# A nanobody interface with a RelE/ParE family toxin

The target was a bacterial toxin of the RelE/ParE family, from a type II toxin-antitoxin system. The site was largely helical, with adjoining strand and loop residues, and combined hydrophobic side chains with polar and charged ones.

Target sequence: MRPRHKYEVKIMPHATRSLKKLNRDRELLERIDREIQSLVENPRPQGCKKLRSSKHDNLYRLRVGDWRILYAIEDDKLIVLILEVVRRDSAYIDI

Starting nanobody (VHH) sequence: DVQLQASGGGSVQAGGSLRLSCVASQNIASSYNTGWYRQVPGSQRERVALIFGDAPLYAGSVEGRFTISRDNAKNSIYLQMNNLKPEDSAVYYCRASVGQVYWGQGTQVTVSS

Backbone model:
């Protein structure tokens, strides 16, 4: 997919709290940052997965090693909302 | 392209303070990961302080001594550096993420005993 516009990324409060907990894992933070940065150019990169939700139709996840970045895409506003950063075996924000 | 101009470095005695500034050539309010790295010759560039979203994240070695801030109206990023130590000597680079990652040219900080 080749989007013609760049998306603004916003880090939502729950994701901010998760990132603060990861503060001492320098390498993981750098990998997460690199993956988030890639969403600016293409919010649906190879390896993303659209999540099924009865409440929302714009939720996606992207894997970073043992971790996942949960995000929402608002195409009409060109915004990506980073909702959560969780370990692969953790609960999601809304199922 | 965004250009970042870092300034405020210099020489200071241990225990002293410096304030680094970084001015962007255009608006950086949308940058989700903004801050400062430093590098000593022969080592990799290391994180000092970042504003990730709205959260400041500090390296353990500077926590409690350094304060990062940003002023979006002035397209500027600041690092207040207090109680400086010789091990803080490095070239300090500012960083912003706007469409892509941009780096400043660096400003030298030298802390003597």
């Amino acid at each position: 997919m080749r989007p013609r516009h760049k998306y603004e990324v916003k880090i939502m409060p729950h994701a901010t709290r998760s990132l603060k907990k990861l503060n001492r894992d320098r390498e993981l933070l750098e990998r997460i940052d690199r993956e988030i940065q890639s969403l600016v150019e293409n919010p649906r990169p190879q390896g993303c997965k659209k999540l099924r939700s009865s409440k929302h139709d714009n939720l996606y996840r992207l894997r970073v090693g043992d971790w996942r970045i949960l995000y929402a895409i608002e195409d009409d506003k060109l915004i990506v909302l980073i909702l959560e950063v969780v370990r692969r075996d953790s609960a999601y924000i809304d199922i | 392209d965004v250009q970042l101009q870092a300034s405020g470095g210099g020489s200071v005695q241990a225990g002293g303070s410096l304030r680094l500034s970084c001015v962007a050539s255009q608006n950086i309010a949308s940058s989700y990961n903004t801050g400062w790295y430093r590098q000593v010759p022969g080592s990799q560039r290391e994180r000092v302080a970042l504003i990730f979203g709205d959260a400041p994240l500090y390296a353990g070695s500077v926590e409690g001594r350094f304060t990062i801030s940003r002023d979006n109206a002035k397209n500027s990023i600041y690092l207040q550096m207090n109680n400086l130590k010789p091990e803080d000597s490095a070239v300090y680079y500012c960083r912003a993420s706007v469409g892509q990652v941009y780096w400043g040219q660096g400003t030298q900080v030298t802390v003597s005993s």

Residues are numbered sequentially along each chain, not by an antibody scheme. All structures and binding outcomes were computed, and none was measured. Each step was made on the best design so far and compared with it.

## The CDR2 surface

The first step combined L57S in CDR2 with S97G in CDR3, and modeling suggested a large loss of affinity. Binder L57 had packed against target K20 and N23, while binder S97 only grazed target Q37. The variant could not be placed reliably on the toxin, and neither swap could be blamed individually.

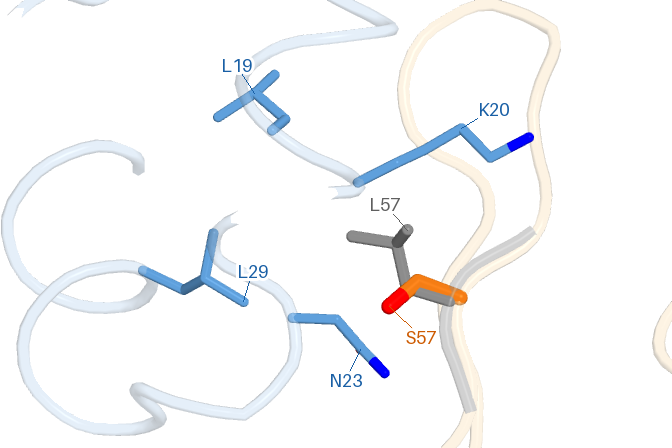
L57S overlaid on the earlier pose near target L19, K20, N23 and L29, with the old side chain gray, the new one orange and target residues blue. In every panel, a dashed line is a polar contact in that particular model; the description keeps to bonds found in a majority of the models.

The binder bearing F52Y was predicted to hold the toxin less well than the best design so far. Binder F52 had rested against target I11, L19, D33 and I36. Tyrosine added a hydrogen bond to D33 but lost the I11 contact, and binder Y32 lost its bond to the D33 backbone. A hydroxyl seemed a poor trade in this mostly hydrophobic patch.

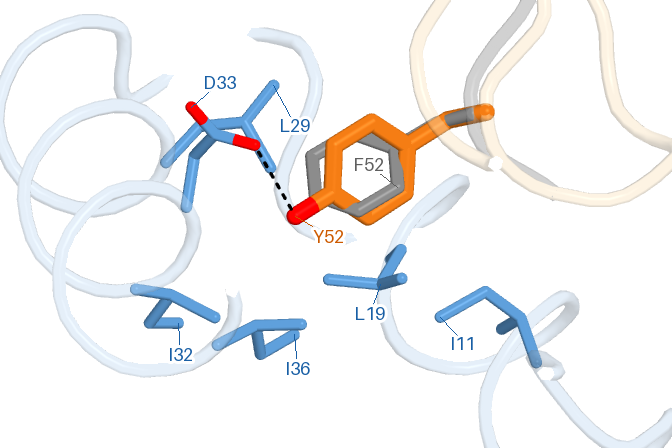
F52Y among target I11, L19, D33 and I36.

For F52L with A55V, the computed result was a large loss in binding. The pair removed the ring at binder position 52 and enlarged the alanine that lay against target K20. No dependable pose emerged to distinguish lost packing from crowding.

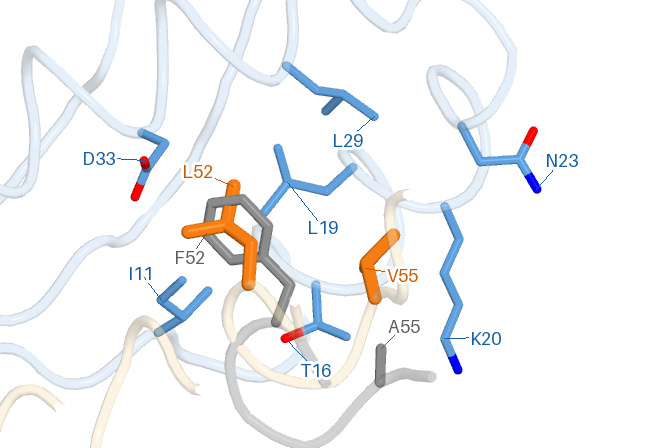
F52L and A55V near target I11, L19, K20 and D33.

The L57N variant was expected to bind far more weakly, and its position on the target was uncertain. Asparagine is close to leucine in size but polar, which suggested that the contact with target K20 and N23 depended on a nonpolar surface.

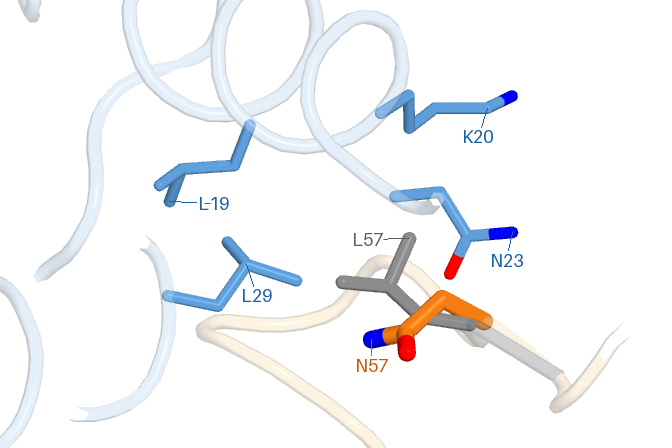
L57N overlaid on the earlier pose beside target K20 and N23.

Upon L57R, modeling again indicated a steep fall in affinity, with no settled binding mode. Arginine may have been a poor substitute for leucine's compact branch, and it would have brought positive charge near target K20.

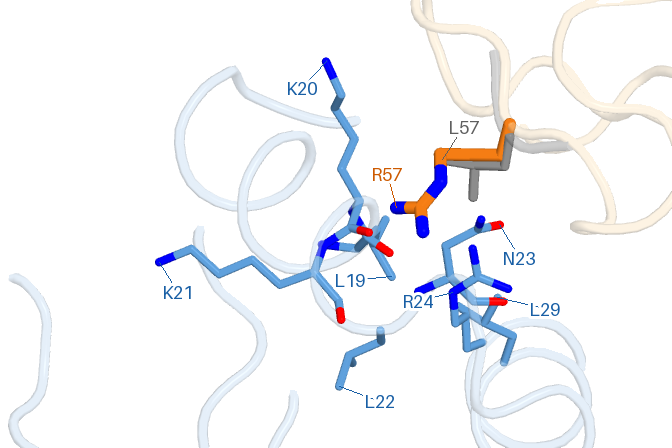
L57R overlaid on the earlier pose near target K20, N23 and R24.

With F52M, the binder was predicted to stick far less well, and no convincing complex formed. Methionine is hydrophobic but flexible, so the target patch around I11, L19 and I36 apparently favored a flat, rigid ring.

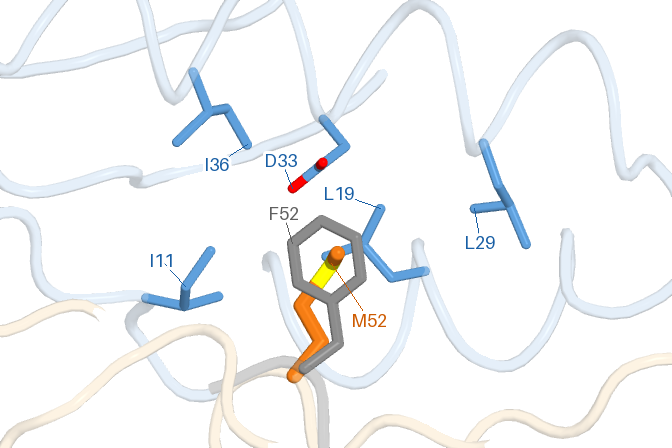
F52M facing target I11, L19 and I36.

For D54G, the calculation gave a gain in binding, and this became the best design so far. Neither side of the swap made a steady target contact, but the backbone of neighboring binder G53 gained a hydrogen bond to target T16. Glycine may have let the loop settle closer to the toxin.

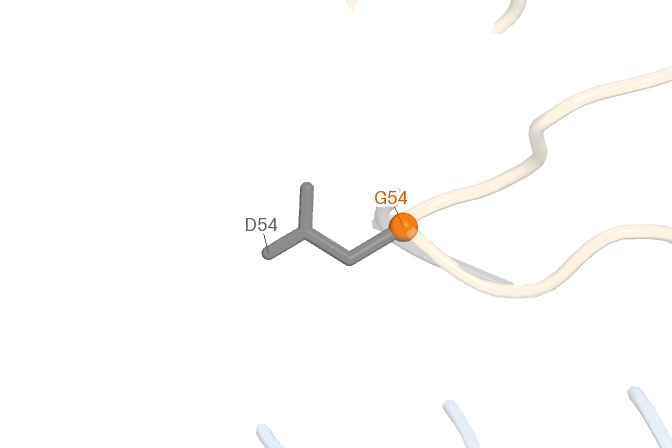
D54G, with no target residue close enough to be drawn.

## CDR1, CDR3 and their CDR2 neighbors

The S97F variant, built on D54G, was expected to bind much more weakly. Serine had only brushed target Q37, and phenylalanine left the binder without a reliable pose. A rigid, nonpolar ring was probably ill suited to this polar edge.

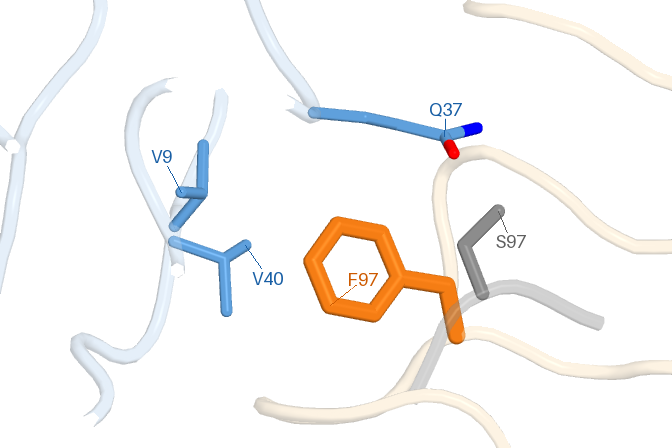
S97F near target V9, Q37 and V40.

Modeling of Y32F together with Y58L suggested a large drop in affinity. Binder Y32 had packed on target V9, I11, I36 and Q37 and hydrogen-bonded to D33 and Q37, while the backbone of binder Y58 bonded to target N23. Losing the Y32 hydroxyl was a plausible cause, but the paired swaps and uncertain pose left this unresolved.

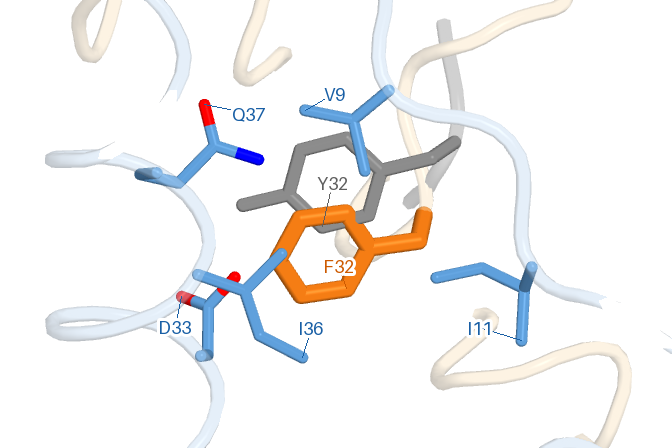
Y32F among target V9, I11, D33, I36 and Q37.

The binder bearing S30N was predicted to stick about as well as the best design so far, and the swap was not kept. Both small polar side chains lay against target E8, so the interface changed little.

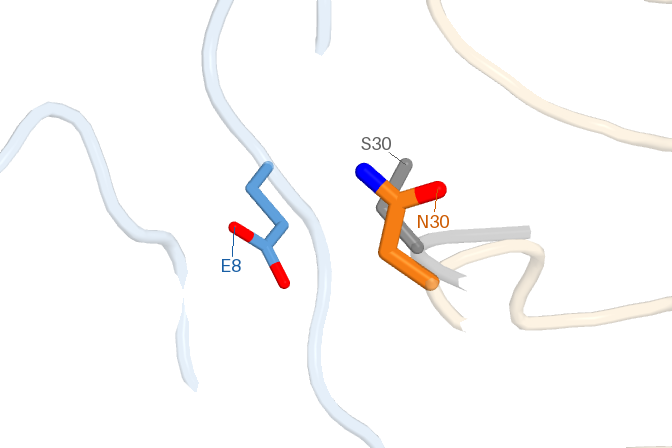
S30N beside target E8.

Y32H with V101P produced a large computed loss in binding. Histidine still touched target V9, I36 and Q37 and bonded to D33, but lost the I11 contact and the other hydrogen bonds. Proline barely reached target Q37, against which valine had packed. New packing between binder N33 and target D33 evidently did not compensate.

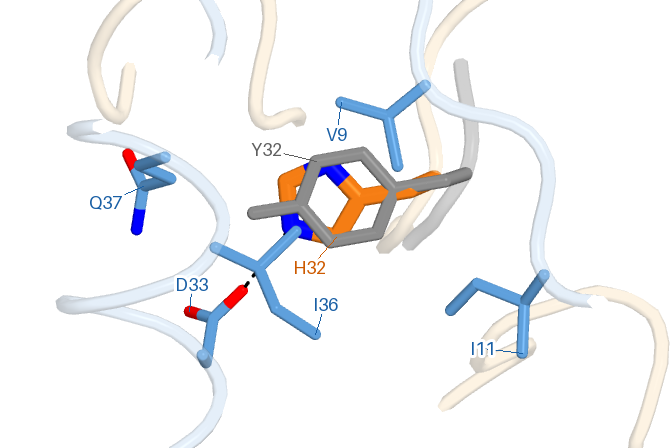
Y32H near target V9, I11, D33, I36 and Q37.

The L57P variant was expected to show far weaker binding and had no trustworthy pose. Proline is nonpolar, but it lacks leucine's reach toward target K20 and N23 and could also have distorted the binder's backbone.

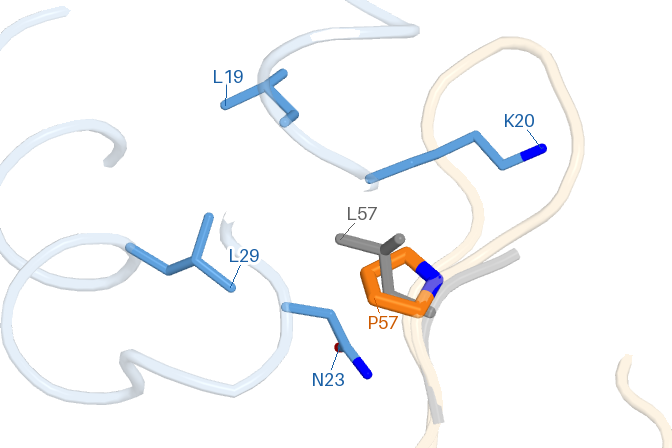
L57P overlaid on the earlier pose near target K20 and N23.

Upon L57V and G99L together, the modeled affinity fell sharply and the pose became uncertain. Valine shortened the side chain facing target K20 and N23. Leucine added bulk where glycine had skirted target K6, Q37, V40 and E41. Either change could have been responsible.

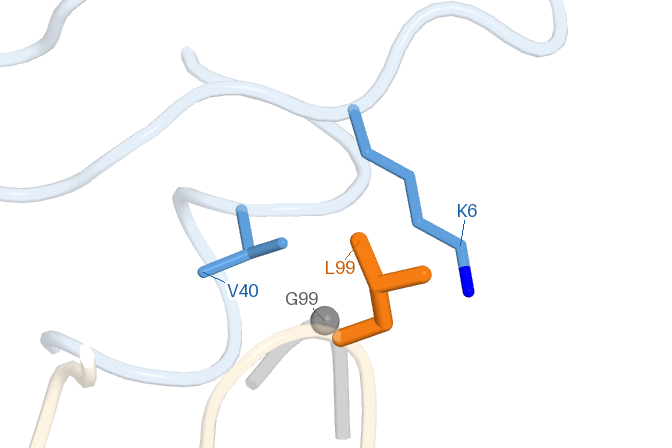
G99L overlaid on the earlier pose near target K6 and V40.

The binder bearing Y32W and Q100R was predicted to adhere much less well. Tryptophan kept the packing on target V9, I11 and I36 and a bond to D33, but lost Q37 and the bonds to the target backbone. Arginine pressed against the like-charged target K6, which glutamine had only grazed. The pose shifted, bringing binder F52 and L57 onto target L29, but the lost bonds and charge repulsion may have outweighed this packing.

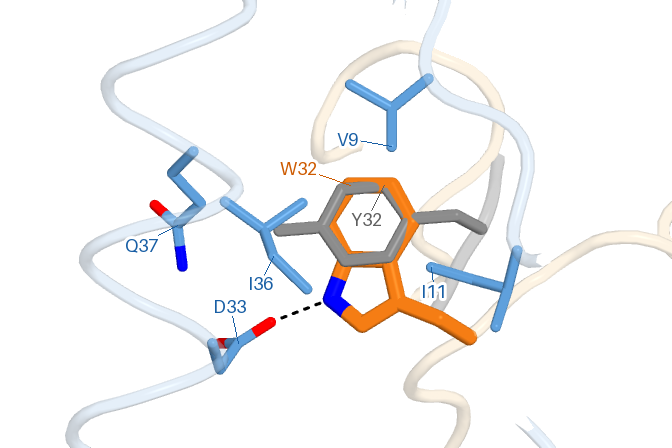
Y32W among target V9, I11, D33, I36 and Q37.

## CDR3 and the acidic helix face

For P56L with S97R, the predicted result was a gain in binding, and both swaps joined D54G in the best design so far. Binder position 56 made no steady target contact before or after. Unlike serine, R97 packed on target D33 and Q37 and formed a salt bridge with D33. Binder R95 gained a salt bridge to target E30, and binder F52 and L57 reached target L29.

In exchange, binder Y32 lost one hydrogen bond to target Q37, G53 its bond to target T16, and V101 its packing on target Q37. Charge pairing offered a likely explanation for the gain, although neither swap was tested alone.

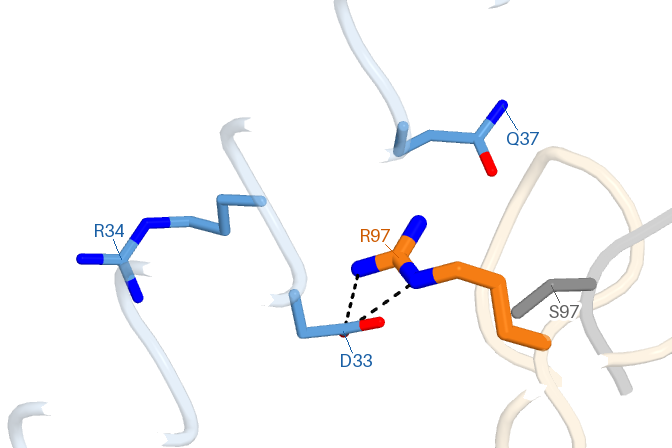
S97R beside target D33, R34 and Q37.

The R95Y variant was expected to bind far more weakly. Arginine had formed salt bridges with target E30 and D33, whereas tyrosine made no steady contact. Binder R97 gained a hydrogen bond to target Q37, but this apparently could not replace the positive charge facing the two acids.

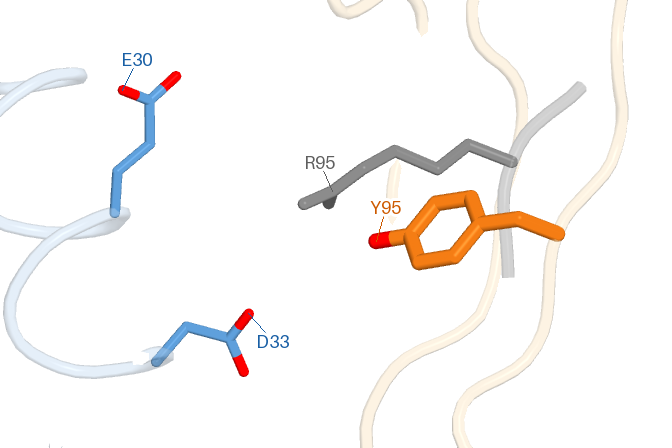
R95Y near target E30 and D33.

Modeling suggested that the binder gained affinity upon V101L, and the swap was kept. Neither valine nor leucine touched the target steadily in this background, so the contacts did not explain the gain.

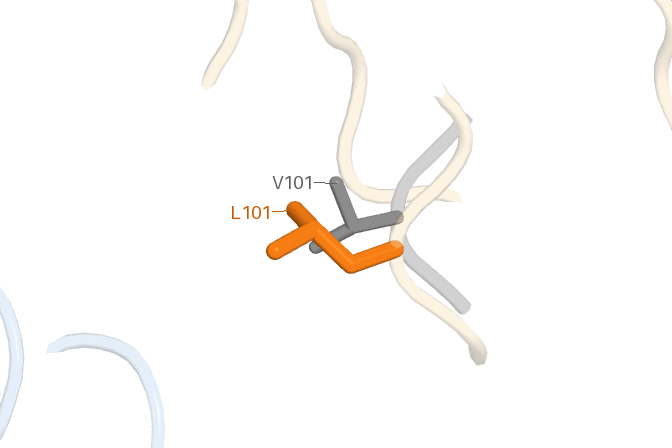
V101L, with no target residue near enough to be shown.

## The assembled interface

The best design overall carried D54G, P56L, S97R and V101L. Its interface was modeled with confidence, and it was predicted to bind far better than the starting nanobody.

Final sequence: DVQLQASGGGSVQAGGSLRLSCVASQNIASSYNTGWYRQVPGSQRERVALIFGGALLYAGSVEGRFTISRDNAKNSIYLQMNNLKPEDSAVYYCRARVGQLYWGQGTQVTVSS

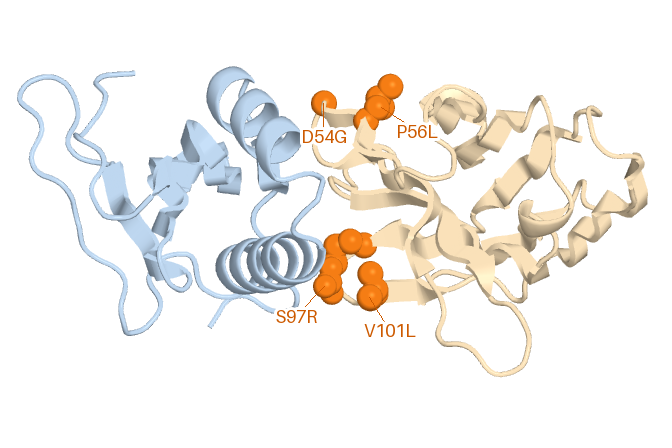
The final complex, with the target pale blue, the binder pale orange and side chains that differ from the start as orange spheres.

The predictions favored two aromatic anchors and a leucine. Binder Y32 combined packing on target V9, I11 and I36 with hydrogen bonds to D33 and the Q37 backbone, although its replacements were only tested alongside other swaps. Binder F52 supplied a nonpolar ring to target I11, L19, L29 and I36. Binder L57 covered target K20, N23 and L29, and every variant that replaced it fared far worse.

Opposite the acidic helix face, the models favored arginines, with binder R95 finally pairing with target E30 and R97 with D33. Hydrogen bonds from binder N33 to target D33, Y37 to E30, R47 and the Y58 backbone to N23, and the G99 backbone to Q37 completed the polar network. Glycine at binder position 54 and leucine at 101 helped without steady contact of their own.

The predictions argued against hydroxylating or removing the ring at binder position 52, placing polar, charged or shorter side chains at 57, and putting aromatic residues at 95 or 97. More tentatively, since these came from paired swaps, they favored keeping tyrosine at 32 and avoiding bulk at 99 or positive charge beside target K6.